Student: What are we starting from, and how does it sit?

Tutor: A nanobody against a YtzH-like protein from Virgibacillus, both numbered sequentially rather than by an antibody scheme. All structures and binding outcomes here are computed, not measured.

Student: The target sequence is MLTVNDQLTVLHDILTEQSEECCGDINEYKQIKRIIQTLMANESITDEELLSLLPEIYNYGIQGEQAQNLEEHVTTNKGNIETWTSHIIQSNLE

The starting nanobody is DVQLQESGGGLVQAGGSLRLSCAASGSISRFGIMGWWRQAPGKEREFVARIFPNGIIALADSVKGRFTISIDSAENTLALQMNRLKPEDTAVYYCFAYSGNSYWGQGTQVTVSS

Predicted complex (target, then binder):
Amino acid sequence: MLTVNDQLTVLHDILTEQSEECCGDINEYKQIKRIIQTLMANESITDEELLSLLPEIYNYGIQGEQAQNLEEHVTTNKGNIETWTSHIIQSNLE
Amino acid sequence: DVQLQESGGGLVQAGGSLRLSCAASGSISRFGIMGWWRQAPGKEREFVARIFPNGIIALADSVKGRFTISIDSAENTLALQMNRLKPEDTAVYYCFAYSGNSYWGQGTQVTVSS
Repeated sequence: MLTVNDQLTVLHDILTEQSEECCGDINEYKQIKRIIQTLMANESITDEELLSLLPEIYNYGIQGEQAQNLEEHVTTNKGNIETWTSHIIQSNLE
Repeated sequence: DVQLQESGGGLVQAGGSLRLSCAASGSISRFGIMGWWRQAPGKEREFVARIFPNGIIALADSVKGRFTISIDSAENTLALQMNRLKPEDTAVYYCFAYSGNSYWGQGTQVTVSS
């Protein structure tokens, strides 16, 4: 089982790759959704700001699965992705 | 501006059940997280349960299988159903909501006698 830090690292890497290298694919959005659901259910996470971002990232994953233009979905969300990845990096989950 | 009020606490024998309710003064649909924390005498406040708008929940290991958290949108309430109560569940239970700010209720006492 992956730790919370491992899950956040994977999430960060997926989002960063999408933003820097274009473009998501449906499997990446499914993976984002699975990671977010696992983090939401993990009782050890108590950081309110991190927790508050999870619904936003989840919706990004849902919308990505349904997006007609994958490049546009990423570019439209670039500012959000930067916010999410910055918080993940700054998070200290000890 | 947002006020949370707990109800449903009390004294119960071990093995019994209680249902806590938390009424919110504004629509609870706007909160990104709602949940319950508890504090026993001499201990730090600890997480019990939370629920997200998509229905995903987290429960502390100590209460999994015994407690259930839910939202009743029609009554604008958050609920905690507590079954198979143990003396170690004795605590003040606090309703919690987050939407940019943290909001806490005043707490309701739950006492489980052996």

Tutor: Its CDR2 lies across two target helices and their connecting loop, around Met40 and Leu51. CDR1 also touches target Leu51, CDR3 meets target Glu48 and Ser52, and the framework borders target Glu43.

Student: Binder Arg50 hydrogen-bonds to the target backbone at Met40, Asn42 and Ile45, and rests against Leu51. Would Arg50 to Ser be a step backward?

Tutor: Yes, predicted binding worsens sharply, and no reliable pose emerges. Serine is probably too short to bridge those backbone groups.

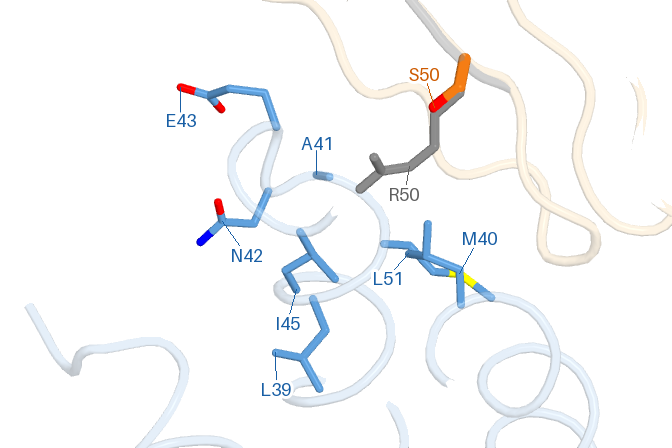
Arg50 to Ser, overlaid on the earlier pose near target Met40, Asn42 and Ile45, with the old side chain gray, the new orange and target residues blue. Here and below, any dashes link polar atoms that lie close in one sampled model; a bond that most other predictions lack is treated as absent in the text.

Student: Binder Gly32 grazes target Pro55, while binder Ile56 contacts target Gln37, Met40 and Ala41. Is Gly32 to Val with Ile56 to Leu harmful or helpful?

Tutor: Neither, by prediction, so the starting design remains the incumbent, our best so far. Valine meets target Ser52 and Pro55, while leucine loses Ala41. At target Glu43, binder Asp61 gains contact and binder Lys64 loses its salt bridge. Gains and losses may cancel.

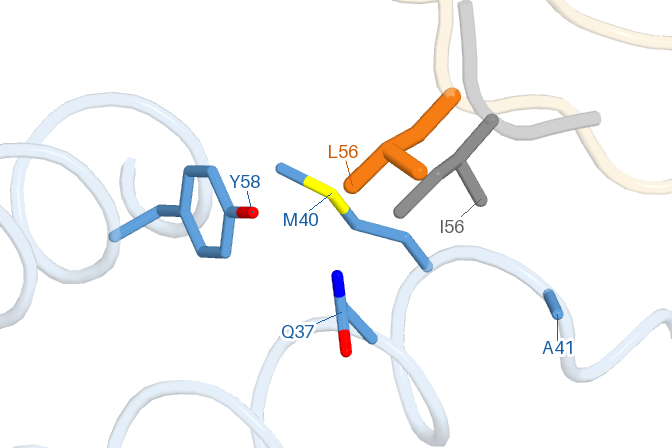
Ile56 to Leu beside target Gln37, Met40 and Ala41.

Student: Binder Ile33 leans on target Leu51. How does Ile33 to Phe affect recognition?

Tutor: Predicted recognition improves, making this the incumbent. The ring touches both target Leu51 and Glu48, and binder Asn54 now meets target Tyr58. A broad aromatic face probably covers this helix better.

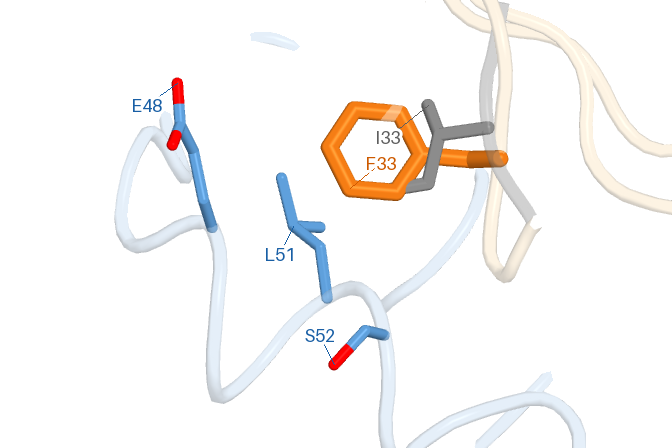
Ile33 to Phe beside target Glu48 and Leu51.

Student: Binder Asn54 touches target Met40 and Tyr58, which leaves its neighbour Ile57 skimming target Met40 and Ala41. Would Asn54 to Ile with Ile57 to Ala set us back?

Tutor: No, it is a predicted step forward, and both mutations join the incumbent. Their contacts are unchanged. Isoleucine may suit methionine and an aromatic ring better than a polar amide does, but neither mutation is tested alone.

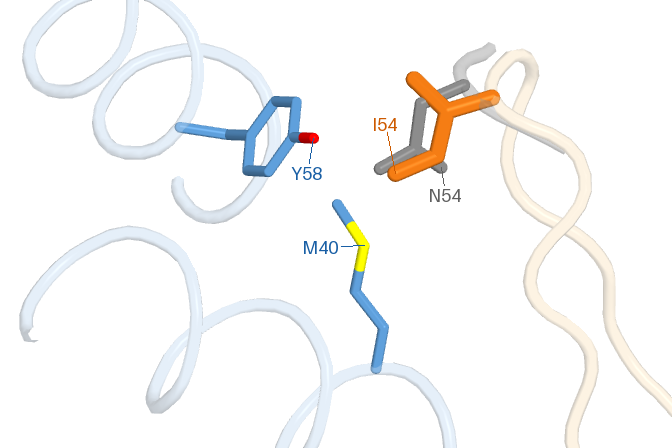
Asn54 to Ile beside target Met40 and Tyr58.

Student: Binder Phe52 nestles against target Met40, Leu51, Leu54 and Pro55. Does Phe52 to Arg hurt or help?

Tutor: It is predicted to hurt badly, leaving no dependable pose. That hydrophobic patch presumably offers a buried charge no compensation.

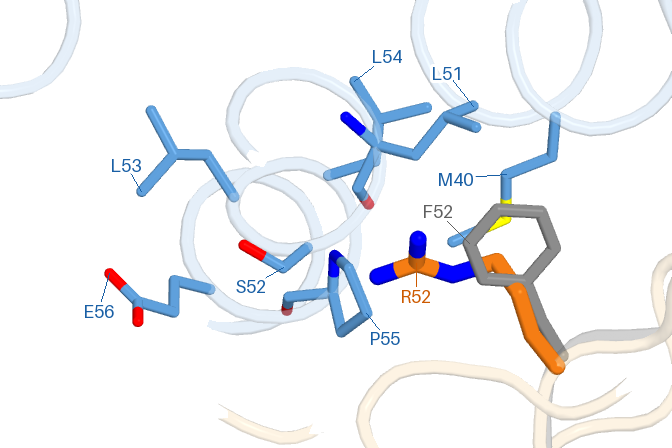
Phe52 to Arg, overlaid on the earlier pose near target Met40, Leu51, Leu54 and Pro55.

Student: Binder Phe33 covers target Glu48 and Leu51, and binder Leu59 brushes target Glu43. What do Phe33 to Arg and Leu59 to Arg do to recognition?

Tutor: It suffers in the prediction. Arg33 keeps Leu51 and forms a salt bridge with Glu48, while Arg59 stays marginal. But binder Arg50 loses its bond to target Met40, binder Phe52 loses Leu51, and binder Tyr98 loses Glu48. Those losses may outweigh the bridge, though blame cannot be divided between the mutations.

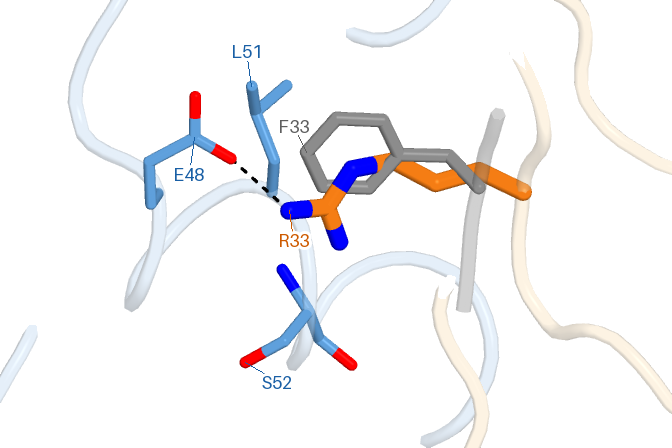
Phe33 to Arg beside target Glu48 and Leu51.

Student: Would Phe33 to Lys alone, replacing that ring on target Glu48 and Leu51, be a step backward?

Tutor: Yes, a large one for predicted binding. Lysine also pairs with Glu48 and touches Leu51, but binder Phe52 again loses Leu51, and binder Tyr98 and Ser102 both lose Glu48. A flexible cation seems to disturb packing that the ring supports.

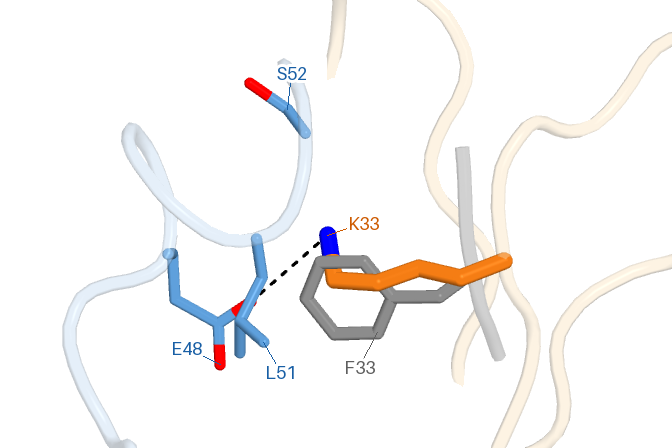
Phe33 to Lys beside target Glu48 and Leu51.

Student: Binder Ile56 spans target Gln37, Met40 and Ala41, and binder Ala58 meets target Ala41 and Glu43. Is Ile56 to Gln with Ala58 to Val harmful or helpful?

Tutor: Very harmful, the prediction suggests. Glutamine keeps only Met40, while valine retains alanine's partners. Lost hydrophobic packing, crowding by valine, or both could be responsible.

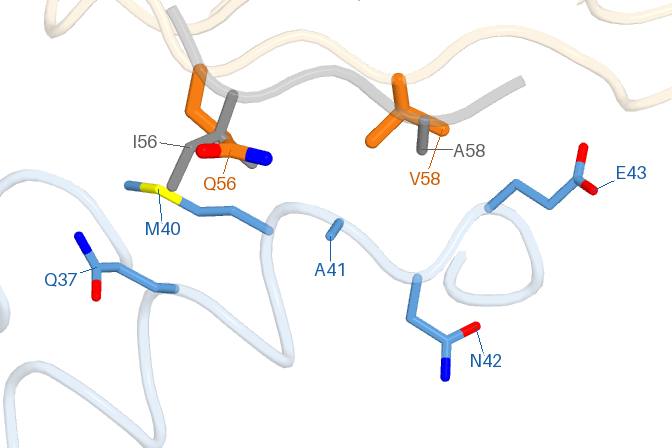
Ile56 to Gln and Ala58 to Val beside target Gln37, Met40, Ala41 and Glu43.

Student: How does recognition respond to Phe33 to Ile, restoring the original residue where the ring meets target Glu48 and Leu51?

Tutor: Predicted recognition declines. Isoleucine reaches only Leu51, supporting the idea that the ring's breadth matters.

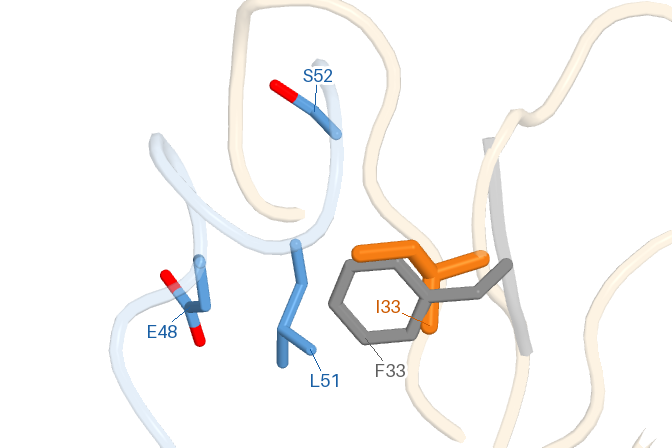
Phe33 to Ile beside target Glu48 and Leu51.

Student: Would Phe52 to Tyr, on the patch of target Met40, Leu51, Leu54 and Pro55, cost us ground?

Tutor: Yes, modelled binding worsens. Tyrosine hydrogen-bonds to the Leu51 backbone but loses Leu54. Binder Phe33 gains target Ser52, while binder Arg50 loses its bond to target Ile45. Accommodating the hydroxyl may cost more than its bond repays.

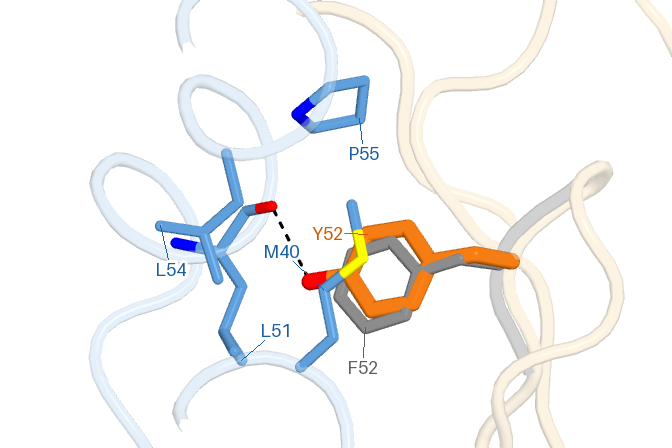
Phe52 to Tyr beside target Met40, Leu51, Leu54 and Pro55.

Student: Binder Gly32 still only grazes target Pro55. Is Gly32 to Ser harmful or helpful?

Tutor: Helpful, by prediction, and this variant becomes the incumbent. Serine rests against target Ser52, perhaps filling a small gap. Valine reached it too without a net gain, but came with a second mutation, so the two are hard to compare.

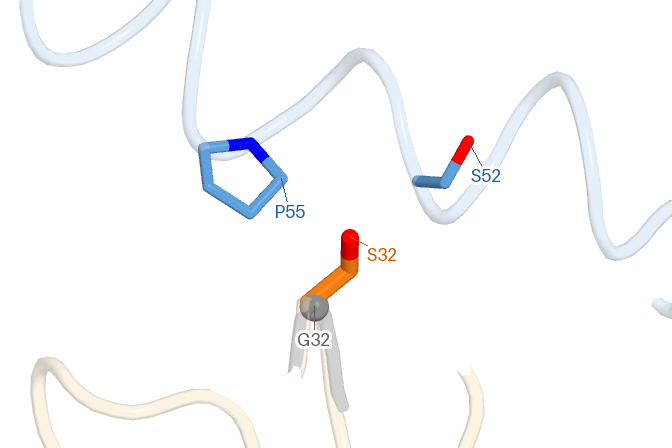
Gly32 to Ser beside target Ser52 and Pro55.

Student: Binder Ser99 in CDR3 has no lasting target contact. How does Ser99 to Arg affect recognition?

Tutor: Predicted recognition looks essentially the same, so the incumbent stays. Arginine finds no steady partner either.

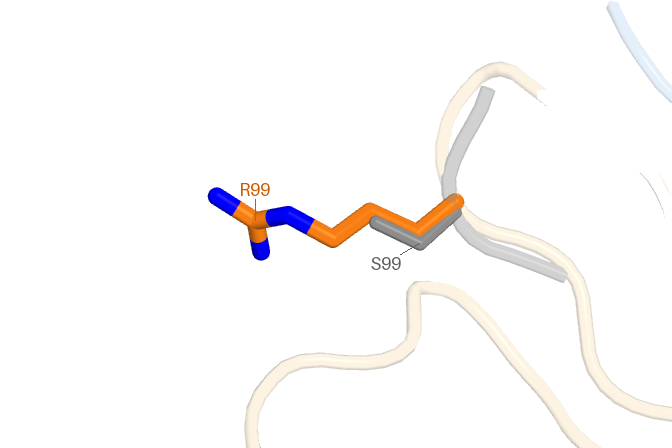
Ser99 to Arg, with no target residue close enough to draw.

Student: Would Arg50 to Gln be a step backward, at the position bonding to the target's Met40, Asn42 and Ile45 backbone?

Tutor: Yes, predicted binding falls steeply, without a trustworthy pose. Glutamine can donate hydrogen bonds but, like serine, lacks arginine's reach and charged, multipronged tip, which probably anchors the target loop.

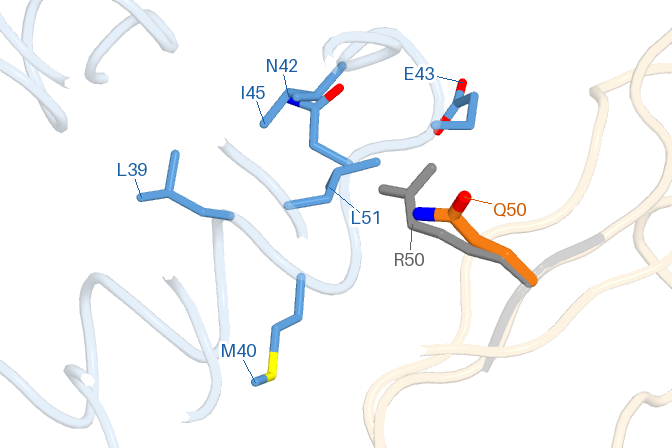
Arg50 to Gln, overlaid on the earlier pose near target Met40, Asn42 and Ile45.

Student: Binder Phe33 covers target Glu48 and Leu51, and binder Phe52 the patch around target Met40 and Pro55. Does Phe33 to Val with Phe52 to Tyr hurt or help?

Tutor: It hurts greatly in the prediction. Valine makes no steady contact. Tyrosine keeps the patch and bonds to the Leu51 backbone, and binder Trp37 picks up target Thr46. Tyrosine alone did less damage in an earlier background, so shrinking position 33 probably adds to the loss.

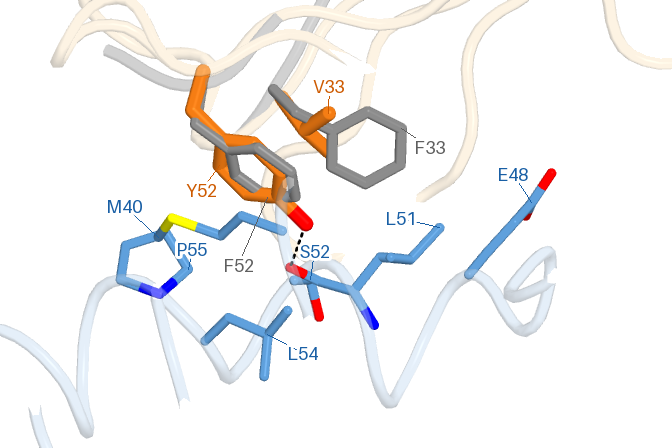
Phe33 to Val and Phe52 to Tyr beside target Met40, Glu48, Leu51 and Pro55.

Student: Binder Arg30 in CDR1 makes no consistent target contact. What does Arg30 to Ser do to recognition?

Tutor: Essentially nothing, by prediction. Serine stays clear too, so the charge looks dispensable. The incumbent stands.

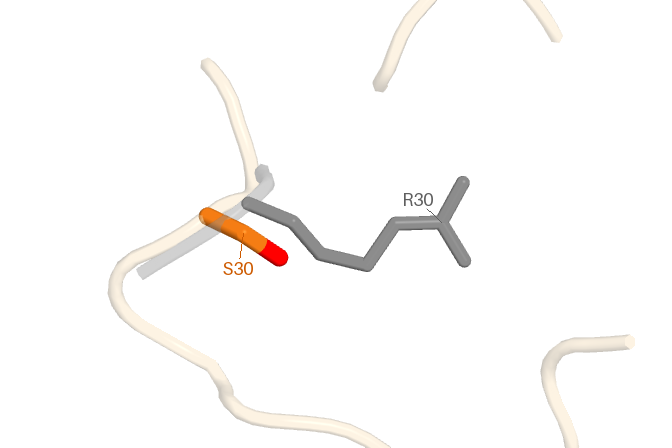
Arg30 to Ser, with no target residue close enough to draw.

Student: Binder Asn101 also lacks a steady target partner. Would Asn101 to Arg set us back?

Tutor: No, the prediction is more like standing still, and the mutation is not kept. Arginine stays unengaged, and binder Phe33 gains target Ser52 without evident benefit.

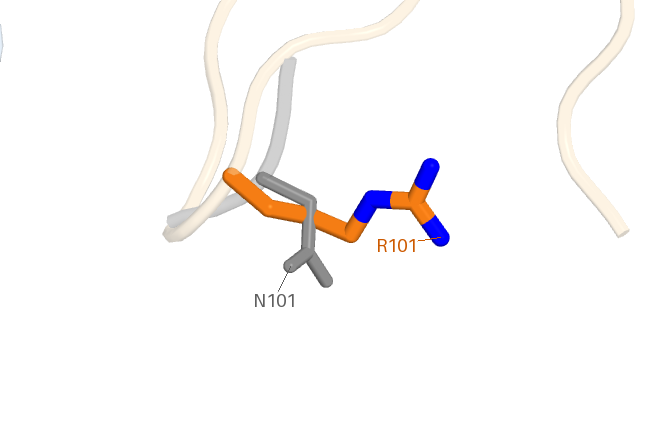
Asn101 to Arg, with no target residue close enough to draw.

Student: Binder Ser29 has no stable target contact either. Is Ser29 to Leu harmful or helpful?

Tutor: Neither, according to the prediction, so serine stays. Leucine apparently finds no target surface to cover.

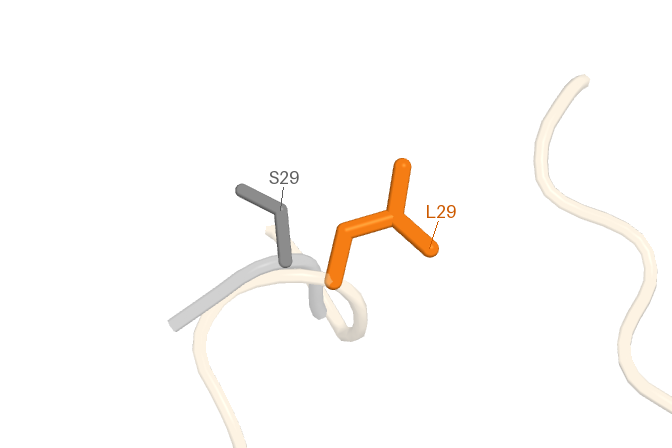
Ser29 to Leu, with no target residue close enough to draw.

Student: Which design comes out best?

Tutor: The one carrying Gly32 to Ser, Ile33 to Phe, Asn54 to Ile and Ile57 to Ala. Its predicted binding is far better than the starting design's, with a confidently modelled interface.

Its sequence is DVQLQESGGGLVQAGGSLRLSCAASGSISRFSFMGWWRQAPGKEREFVARIFPIGIAALADSVKGRFTISIDSAENTLALQMNRLKPEDTAVYYCFAYSGNSYWGQGTQVTVSS

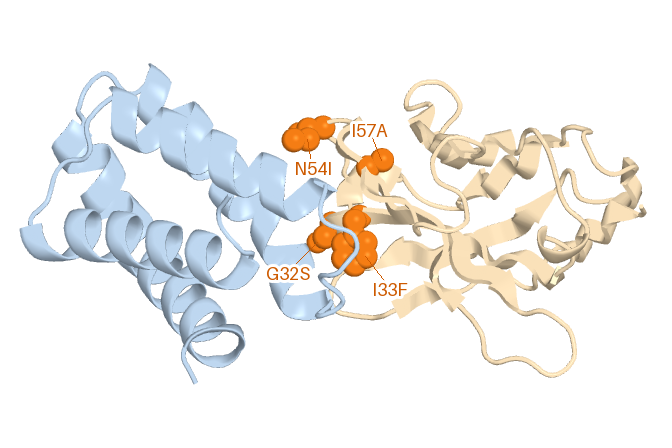
The final complex, with the target pale blue, the binder pale orange and the changed side chains as orange spheres.

Student: So what does this target want from a binder?

Tutor: The predictions favor Arg50 bonding to the target backbone at Met40, Asn42 and Ile45, and two phenylalanines: binder Phe52 on the hydrophobic patch around target Met40 and Leu51, and binder Phe33 across target Glu48 and Leu51. They also favor a small serine at binder position 32. Hydrophobic Ile54 and Ile56 beside target Met40, with alanines at binder 57 and 58, look suitable, though that evidence comes from paired mutations. Binder Tyr98 and Ser102 at target Glu48, and binder Lys64 at target Glu43, complete the interface but are never mutated.

The predictions argue against shortening Arg50, adding a charge or hydroxyl at binder 52, and replacing the ring at binder 33 with a smaller residue or a cation, even one that gains a salt bridge. The mutations at binder 29, 30, 99 and 101, away from the target, offer no predicted benefit.